Q: The target is a plasmid maintenance system killer protein from Hyphomicrobiales: MKIRSVRHKGLKRYIEDDDAKGIRPDLINRVRNILAMLISAVDIDGINGPPGWRIHRLTGDRAGTWSISASGNWRITFELEDGEIGSLDLEDYH

The starting design is a 91-residue minibinder: SKEEVLEFALEDILTIEWFYKNGQKDMFEGEVGGFLKSSDLKEIGKVDPEAYERLKKVFDEYKKTKDAEKLVKELLKVIKKHYEEYKKELQ

The predicted pose of the binder on its target:
Amino acid sequence: MKIRSVRHKGLKRYIEDDDAKGIRPDLINRVRNILAMLISAVDIDGINGPPGWRIHRLTGDRAGTWSISASGNWRITFELEDGEIGSLDLEDYH
Amino acid sequence: SKEEVLEFALEDILTIEWFYKNGQKDMFEGEVGGFLKSSDLKEIGKVDPEAYERLKKVFDEYKKTKDAEKLVKELLKVIKKHYEEYKKELQ
């Protein structure tokens, strides 16, 4: 899927410039694998991954936002609009 | 909580297993390297130092042998044993 917008500056730098200096080193490999899957998928139904990615939709005030676990305490979040990924973010959720 | 820390580590190791079983060699290596550097592994060291030492030994053997099947089997054995033992202590 095409990535239309990225909220997290370090993640944007990695996607656009292949420069991971803005991402915590302990997250880089998981983030790379998640991004590779997101970019290669045709639509959300094509996103398939390990159970530890815990792919799901958020609820409450974030309803409609998708979540994929980057670690026990960090997640990649995004929205879908017209089959494109928007507001792609990397969030601490302690 | 110790339960949550062990559960997160189990999920990370299940992720390693999944990429191994699905023949995704590049993603498998990425998950292995990522777990070694992860806060999830560091948190195990705080709540269950014995599990941490056993997991580190399994990774050390993998570095020598490059035996991915053994790595996956031994990681799951360690983490499941410690998770289940902790769950029994709560009863």
């Amino acid at each position: 899927m095409k990535i239309r917008s990225v909220r997290h500056k370090g993640l944007k730098r990695y996607i656009e410039d292949d420069d991971a200096k803005g991402i915590r080193p302990d997250l880089i490999n998981r983030v790379r694998n998640i991004l590779a899957m997101l970019i290669s998928a045709v639509d959300i139904d094509g996103i398939n991954g390990p159970p530890g990615w815990r792919i799901h939709r958020l609820t409450g005030d974030r309803a409609g936002t998708w979540s994929i676990s980057a670690s026990g305490n960090w997640r990649i979040t995004f929205e879908l609009e017209d089959g494109e990924i928007g507001s792609l973010d990397l969030e601490d959720y302690h | 909580s110790k339960e949550e820390v062990l559960e997160f580590a189990l999920e990370d190791i299940l992720t390693i297993e999944w990429f191994y079983k699905n023949g995704q060699k590049d993603m498998f290596e990425g998950e292995v390297g990522g777990f070694l550097k992860s806060s999830d592994l560091k948190e195990i060291g705080k709540v269950d130092p014995e599990a941490y030492e056993r997991l580190k030994k399994v990774f050390d053997e993998y570095k020598k042998t490059k035996d991915a099947e053994k790595l996956v089997k031994e990681l799951l054995k360690v983490i499941k044993k410690h998770y289940e033992e902790y769950k029994k202590e709560l009863q």

How does it sit on the target?

A: Its first helix lays Thr15, Trp18 and Phe19 around the target's Pro50, while its Asp12 and Glu31 form salt bridges with the target's Arg30. Binder Met27 holds target Asn33, and binder Phe8 and Asp40 meet target Gly72. All structures and binding effects here are computed, with no experimental test behind them.

Q: What does the candidate T15I/G30E/S39A do?

A: Binder Thr15 rests on target Pro50, while Gly30 and Ser39 only graze the target. The substitutions are predicted to improve binding, and this becomes the template. Ile15 covers the target's Pro50, Gly52 and Trp53, and Glu30 adds a salt bridge to Arg32 and a backbone hydrogen bond to Asn29. Both nonpolar coverage and charge pairing plausibly help.

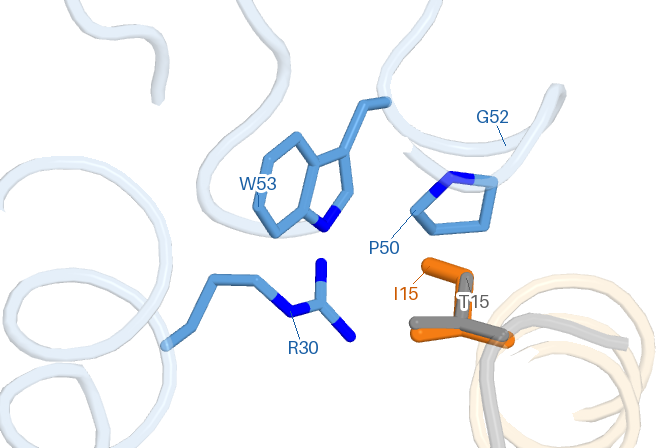
T15I near target Arg30, Pro50, Gly52 and Trp53, with the old side chain gray, the new orange and target residues blue. Only one of the repeated predictions is pictured each time, with dashes for its possible hydrogen bonds; the description keeps to bonds found in a majority of the models.

Q: And W18L/E30Y/G34H?

A: Binder Trp18 spans target Asn48 through Pro51, Glu30 pairs with Arg32, and Gly34 brushes Asn29. Predicted binding is much weaker, with no reliable pose. Losing a broad ring and a charge could each matter.

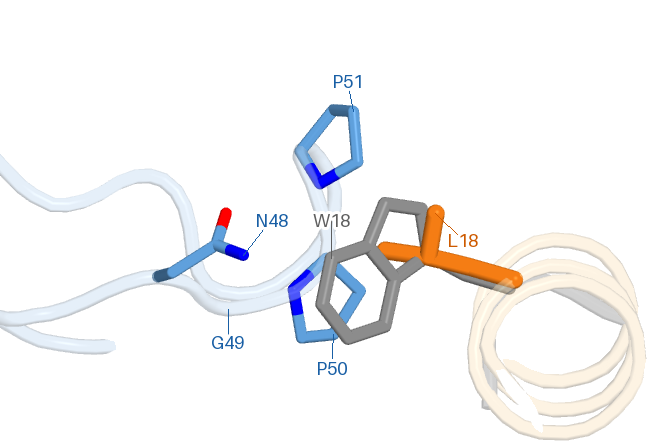
W18L overlaid on the template's pose, beside target Asn48, Gly49, Pro50 and Pro51.

Q: How about F8W/E30D?

A: Binder Phe8 lies against target Gly72, and Glu30 touches Asn29, Arg32 and Asn33. Predicted affinity decreases. Trp8 additionally reaches the target's Asn73. Asp30 keeps the salt bridge and backbone hydrogen bond but loses its packing against Asn29 and Asn33, so it may be too short.

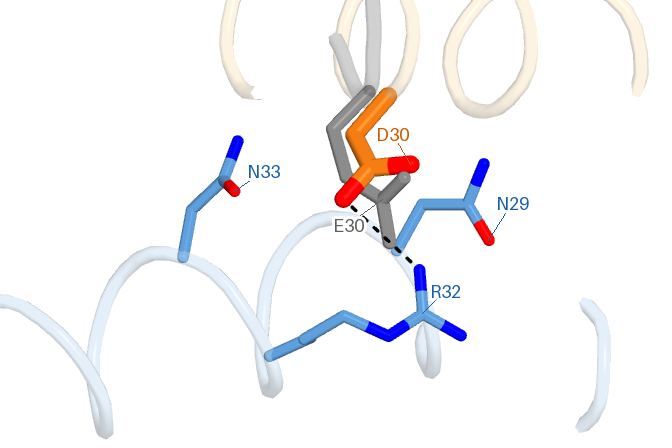
E30D with target Asn29, Arg32 and Asn33.

Q: What happens with E11V/E31W?

A: Binder Glu11 forms a salt bridge with target Arg54, while Glu31 pairs with Arg30 and hydrogen-bonds to Asn33. This candidate is predicted to bind far worse, and its placement is uncertain. Neither replacement can balance an arginine's charge, a likely cost.

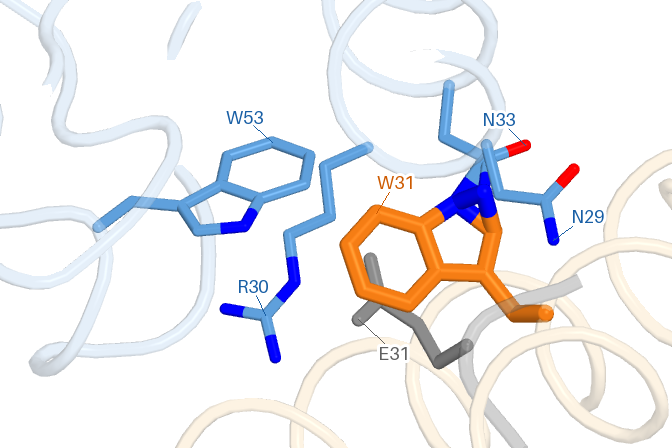
E31W among target Asn29, Arg30, Asn33 and Trp53.

Q: What of E30R/K37M?

A: Binder Glu30 pairs with target Arg32, and Lys37 hydrogen-bonds to Asn29. The candidate is inferior by the score. The new arginine gains a hydrogen bond to target Asn33 but puts positive charge beside Arg32, probably a poor trade for a salt bridge. Met37 makes only glancing contacts.

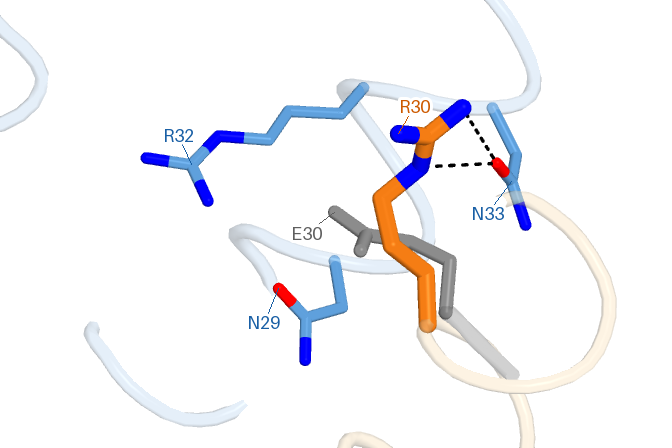
E30R beside target Asn29, Arg32 and Asn33.

Q: How does F8Q/W18Y/G33L/K37A fare?

A: Binder Phe8 touches target Gly72, Trp18 covers Asn48 through Pro51, Gly33 skims Asn29, and Lys37 hydrogen-bonds to it. Predicted affinity increases, making this the template. Tyr18 keeps a ring on the target's Gly49 and Pro50, while Gln8, Leu33 and Ala37 make little contact. The thinner contacts do not explain the gain.

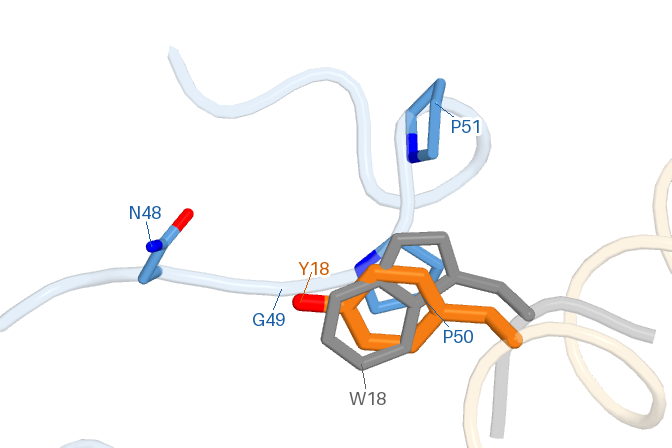
W18Y against target Asn48, Gly49, Pro50 and Pro51.

Q: And Q8L/I15L/F19D/E30L?

A: Binder Gln8 grazes target Arg54 and Gly72, Ile15 sits on Pro50 and Gly52, Phe19 on Pro50 and Trp53, and Glu30 pairs with Arg32. The set is predicted to impair binding severely, leaving no dependable pose. A charge replacing Phe19 on that nonpolar patch is one suspect, and the lost salt-bridging acid another.

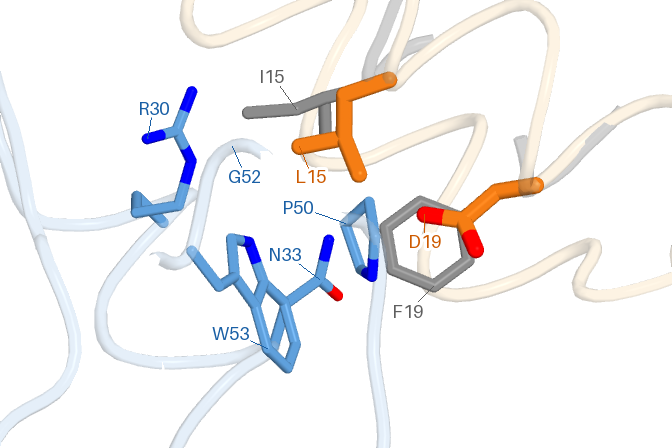
I15L and F19D overlaid on the template's pose, with target Arg30, Asn33, Pro50, Gly52 and Trp53.

Q: What comes of Y18Q/G34N/A37H?

A: Binder Tyr18 lies on target Gly49 and Pro50, while Gly34 and Ala37 brush Asn29 and Asp26, respectively. Predicted affinity falls sharply, and the binder cannot be placed with confidence. Glutamine lacks a flat face to set against proline, and the other two substitutions may add unwelcome bulk.

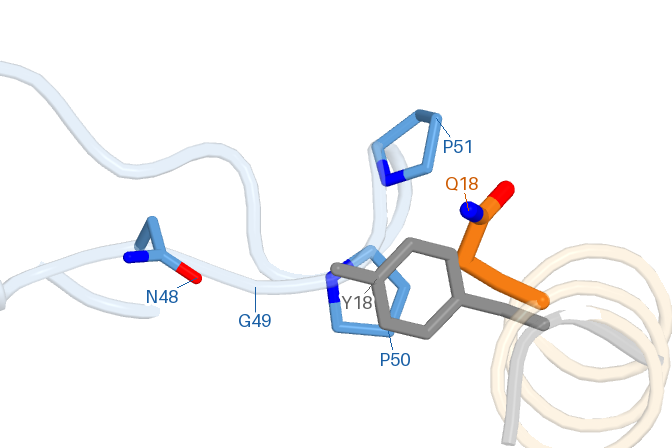
Y18Q near target Asn48, Gly49, Pro50 and Pro51.

Q: What about A9L/I15D/I79L?

A: Binder Ile15 covers target Pro50 and Gly52, whereas Ala9 and Ile79 have no lasting target contact. Predicted binding is far weaker. Asp15 pairs with target Arg30 and hydrogen-bonds to the Gly52 backbone, but binder Asp12 loses its Arg30 bridge and Glu31 its Asn33 hydrogen bond. The new acid seems to compete with an existing network.

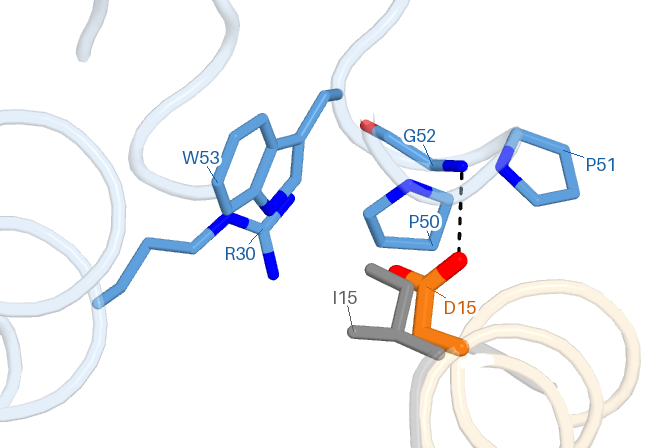
I15D with target Arg30, Pro50, Pro51, Gly52 and Trp53.

Q: How does D12A/F19V compare?

A: Binder Asp12 pairs with target Arg30, and Phe19 leans on Pro50 and Trp53. The candidate is markedly inferior by the score, with no trustworthy pose. Alanine offers the arginine no polar partner, and valine probably cannot fill the ring's space.

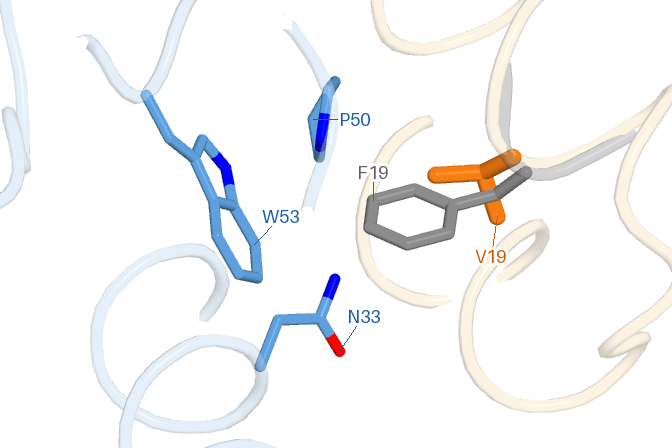
F19V overlaid on the template's pose, near target Asn33, Pro50 and Trp53.

Q: And Y18N/F19Y?

A: Both binder rings touch target Pro50, with Tyr18 also on Gly49 and Phe19 on Trp53. The pair is predicted to impair binding greatly, and no clear pose emerges. Asn18 gives up a ring and Tyr19 brings a hydroxyl to a nonpolar patch, so either could be responsible.

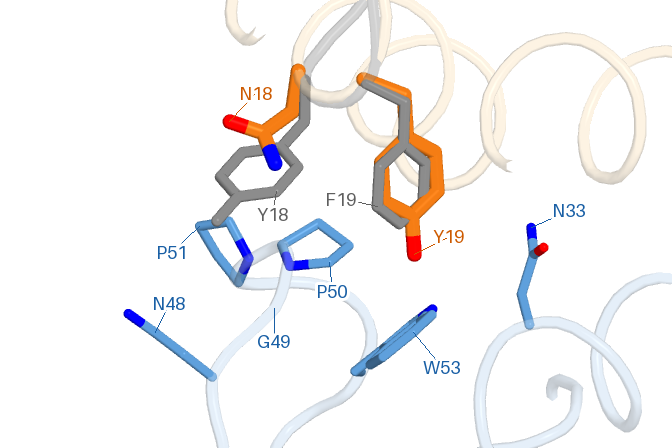
F19Y and Y18N overlaid on the template's pose, with target Asn33, Asn48, Gly49, Pro50, Pro51 and Trp53.

Q: What follows from D12E/I15Y/Y18H/A39Y?

A: Binder Asp12 pairs with target Arg30, Ile15 and Tyr18 flank Pro50, and Ala39 skims Asp26. This one is predicted to bind much worse, without a credible placement. Tyr15 may crowd the patch and His18 cover less of it, though four simultaneous substitutions obscure the cause.

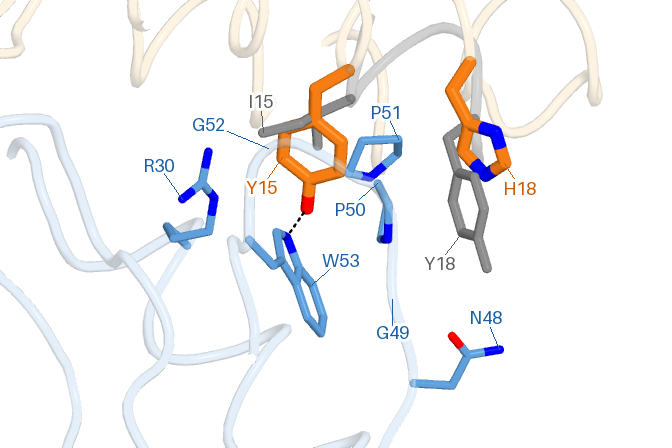
I15Y and Y18H with target Arg30, Asn48, Gly49, Pro50, Pro51, Gly52 and Trp53.

Q: How about E30D/E31L/G34S?

A: Binder Glu30 engages target Asn29, Arg32 and Asn33, Glu31 holds Arg30 and Asn33, and Gly34 grazes Asn29. Predicted affinity decreases steeply, and the pose is unresolved. Shortening one acid and removing its neighbor likely undermines the grip on this arginine-bearing helix.

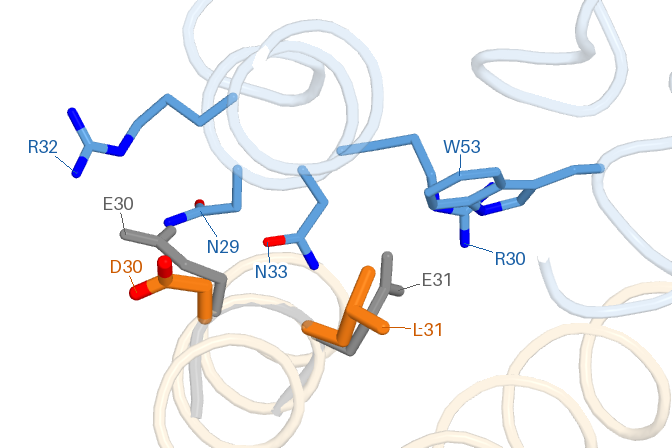
E30D and E31L overlaid on the template's pose, beside target Asn29, Arg30, Arg32, Asn33 and Trp53.

Q: What does A9G/K63E do?

A: Neither Ala9 in the binder's first helix nor Lys63 in its fourth touches the target consistently. Predicted binding is stronger, so this is the new template. Both positions stay out of contact, but binder Glu30 regains packing on target Asn29 and Asp40 hydrogen-bonds to the Gly72 backbone. Any effect is presumably indirect.

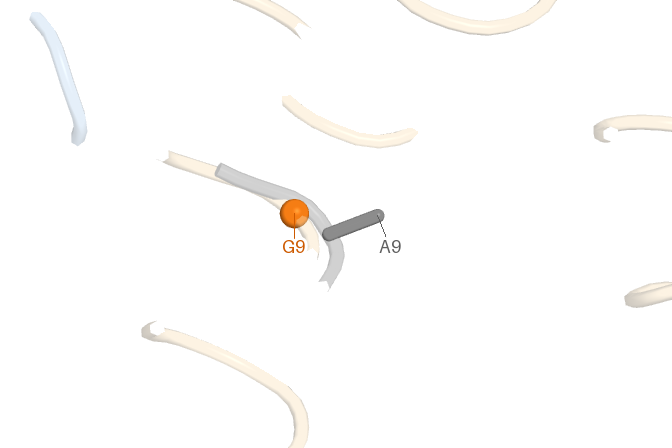
A9G, with no target residue close enough to draw.

Q: And D12N/I44L/D60E?

A: Binder Asp12 forms a salt bridge with target Arg30, while Ile44 and Asp60 make no sustained target contact. The candidate is superior by the score and takes over as the template. Asn12 hydrogen-bonds to Arg30, suggesting that a neutral polar partner suffices here. Leu44 and Glu60 remain off the interface, and the contacts leave the gain unexplained.

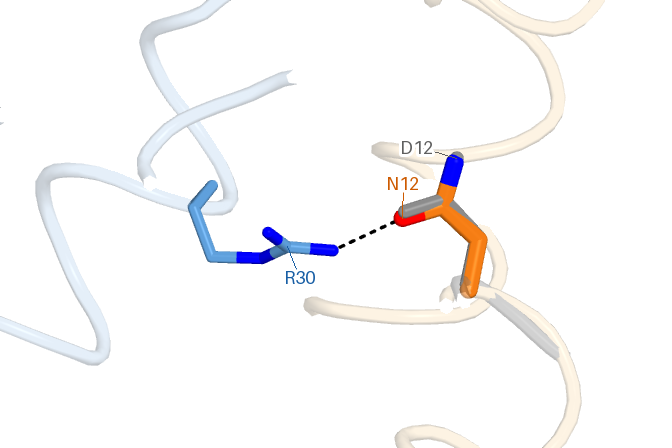
D12N beside target Arg30.

Q: What happens with E11D/Y18F/E31A?

A: Binder Glu11 brushes target Pro51 and Gly52, Tyr18 rests on Gly49 and Pro50, and Glu31 holds Arg30 and Asn33. The candidate is predicted to bind worse, and it adopts a different pose. Asp11 now pairs with target Arg30 and contacts Pro50, Gly52 and Trp53, Phe18 moves to Met37, and Ala31 scarcely touches anything. Losing Glu31 may free the binder to shift.

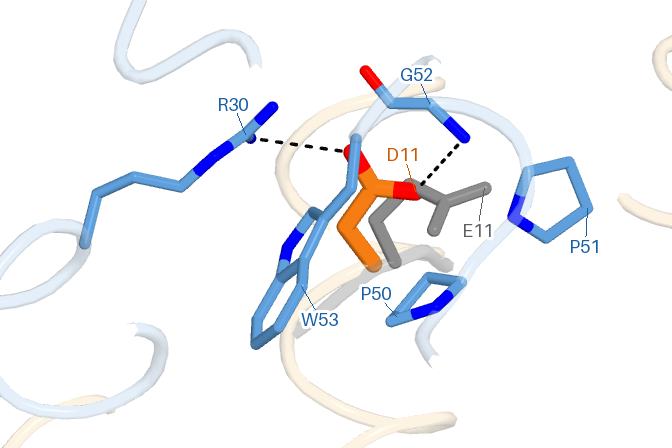
E11D with the old binder overlaid on the new pose, near target Arg30, Pro50, Pro51, Gly52 and Trp53.

Q: Which design comes out best?

A: The template that gains D12N/I44L/D60E, which also carries T15I/G30E/S39A, F8Q/W18Y/G33L/K37A and A9G/K63E. It is predicted to bind far better than the start, with a confidently modeled interface.

Its sequence is: SKEEVLEQGLENILIIEYFYKNGQKDMFEEEVLGFLASADLKELGKVDPEAYERLKKVFEEYEKTKDAEKLVKELLKVIKKHYEEYKKELQ

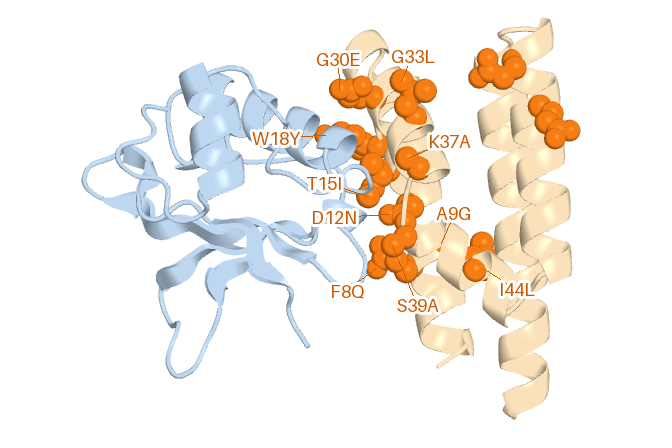
The whole final complex, with the target pale blue, the binder pale orange and side chains that differ from the start as orange spheres.

Q: What does this target want from a binder?

A: The predictions favor nonpolar cover for the target's Gly49, Pro50, Gly52 and Trp53, supplied by binder Ile15, Tyr18 or Trp18, and Phe19. They also favor polar partners for the target's helix: binder Glu30 for Arg32, Glu31 for Arg30 and Asn33, and Asn12 or Asp12 for Arg30. Around these, binder Met27 holds target Asn33, Gln8 hydrogen-bonds to Arg54, and Asp40 to the Gly72 backbone.

They disfavor charge at binder positions 15 and 19, smaller side chains at 18 and 19, replacing either glutamate at 30 and 31, and enlarging Gly34. Since the substitutions all come in groups, these preferences are inferences from recurring patterns.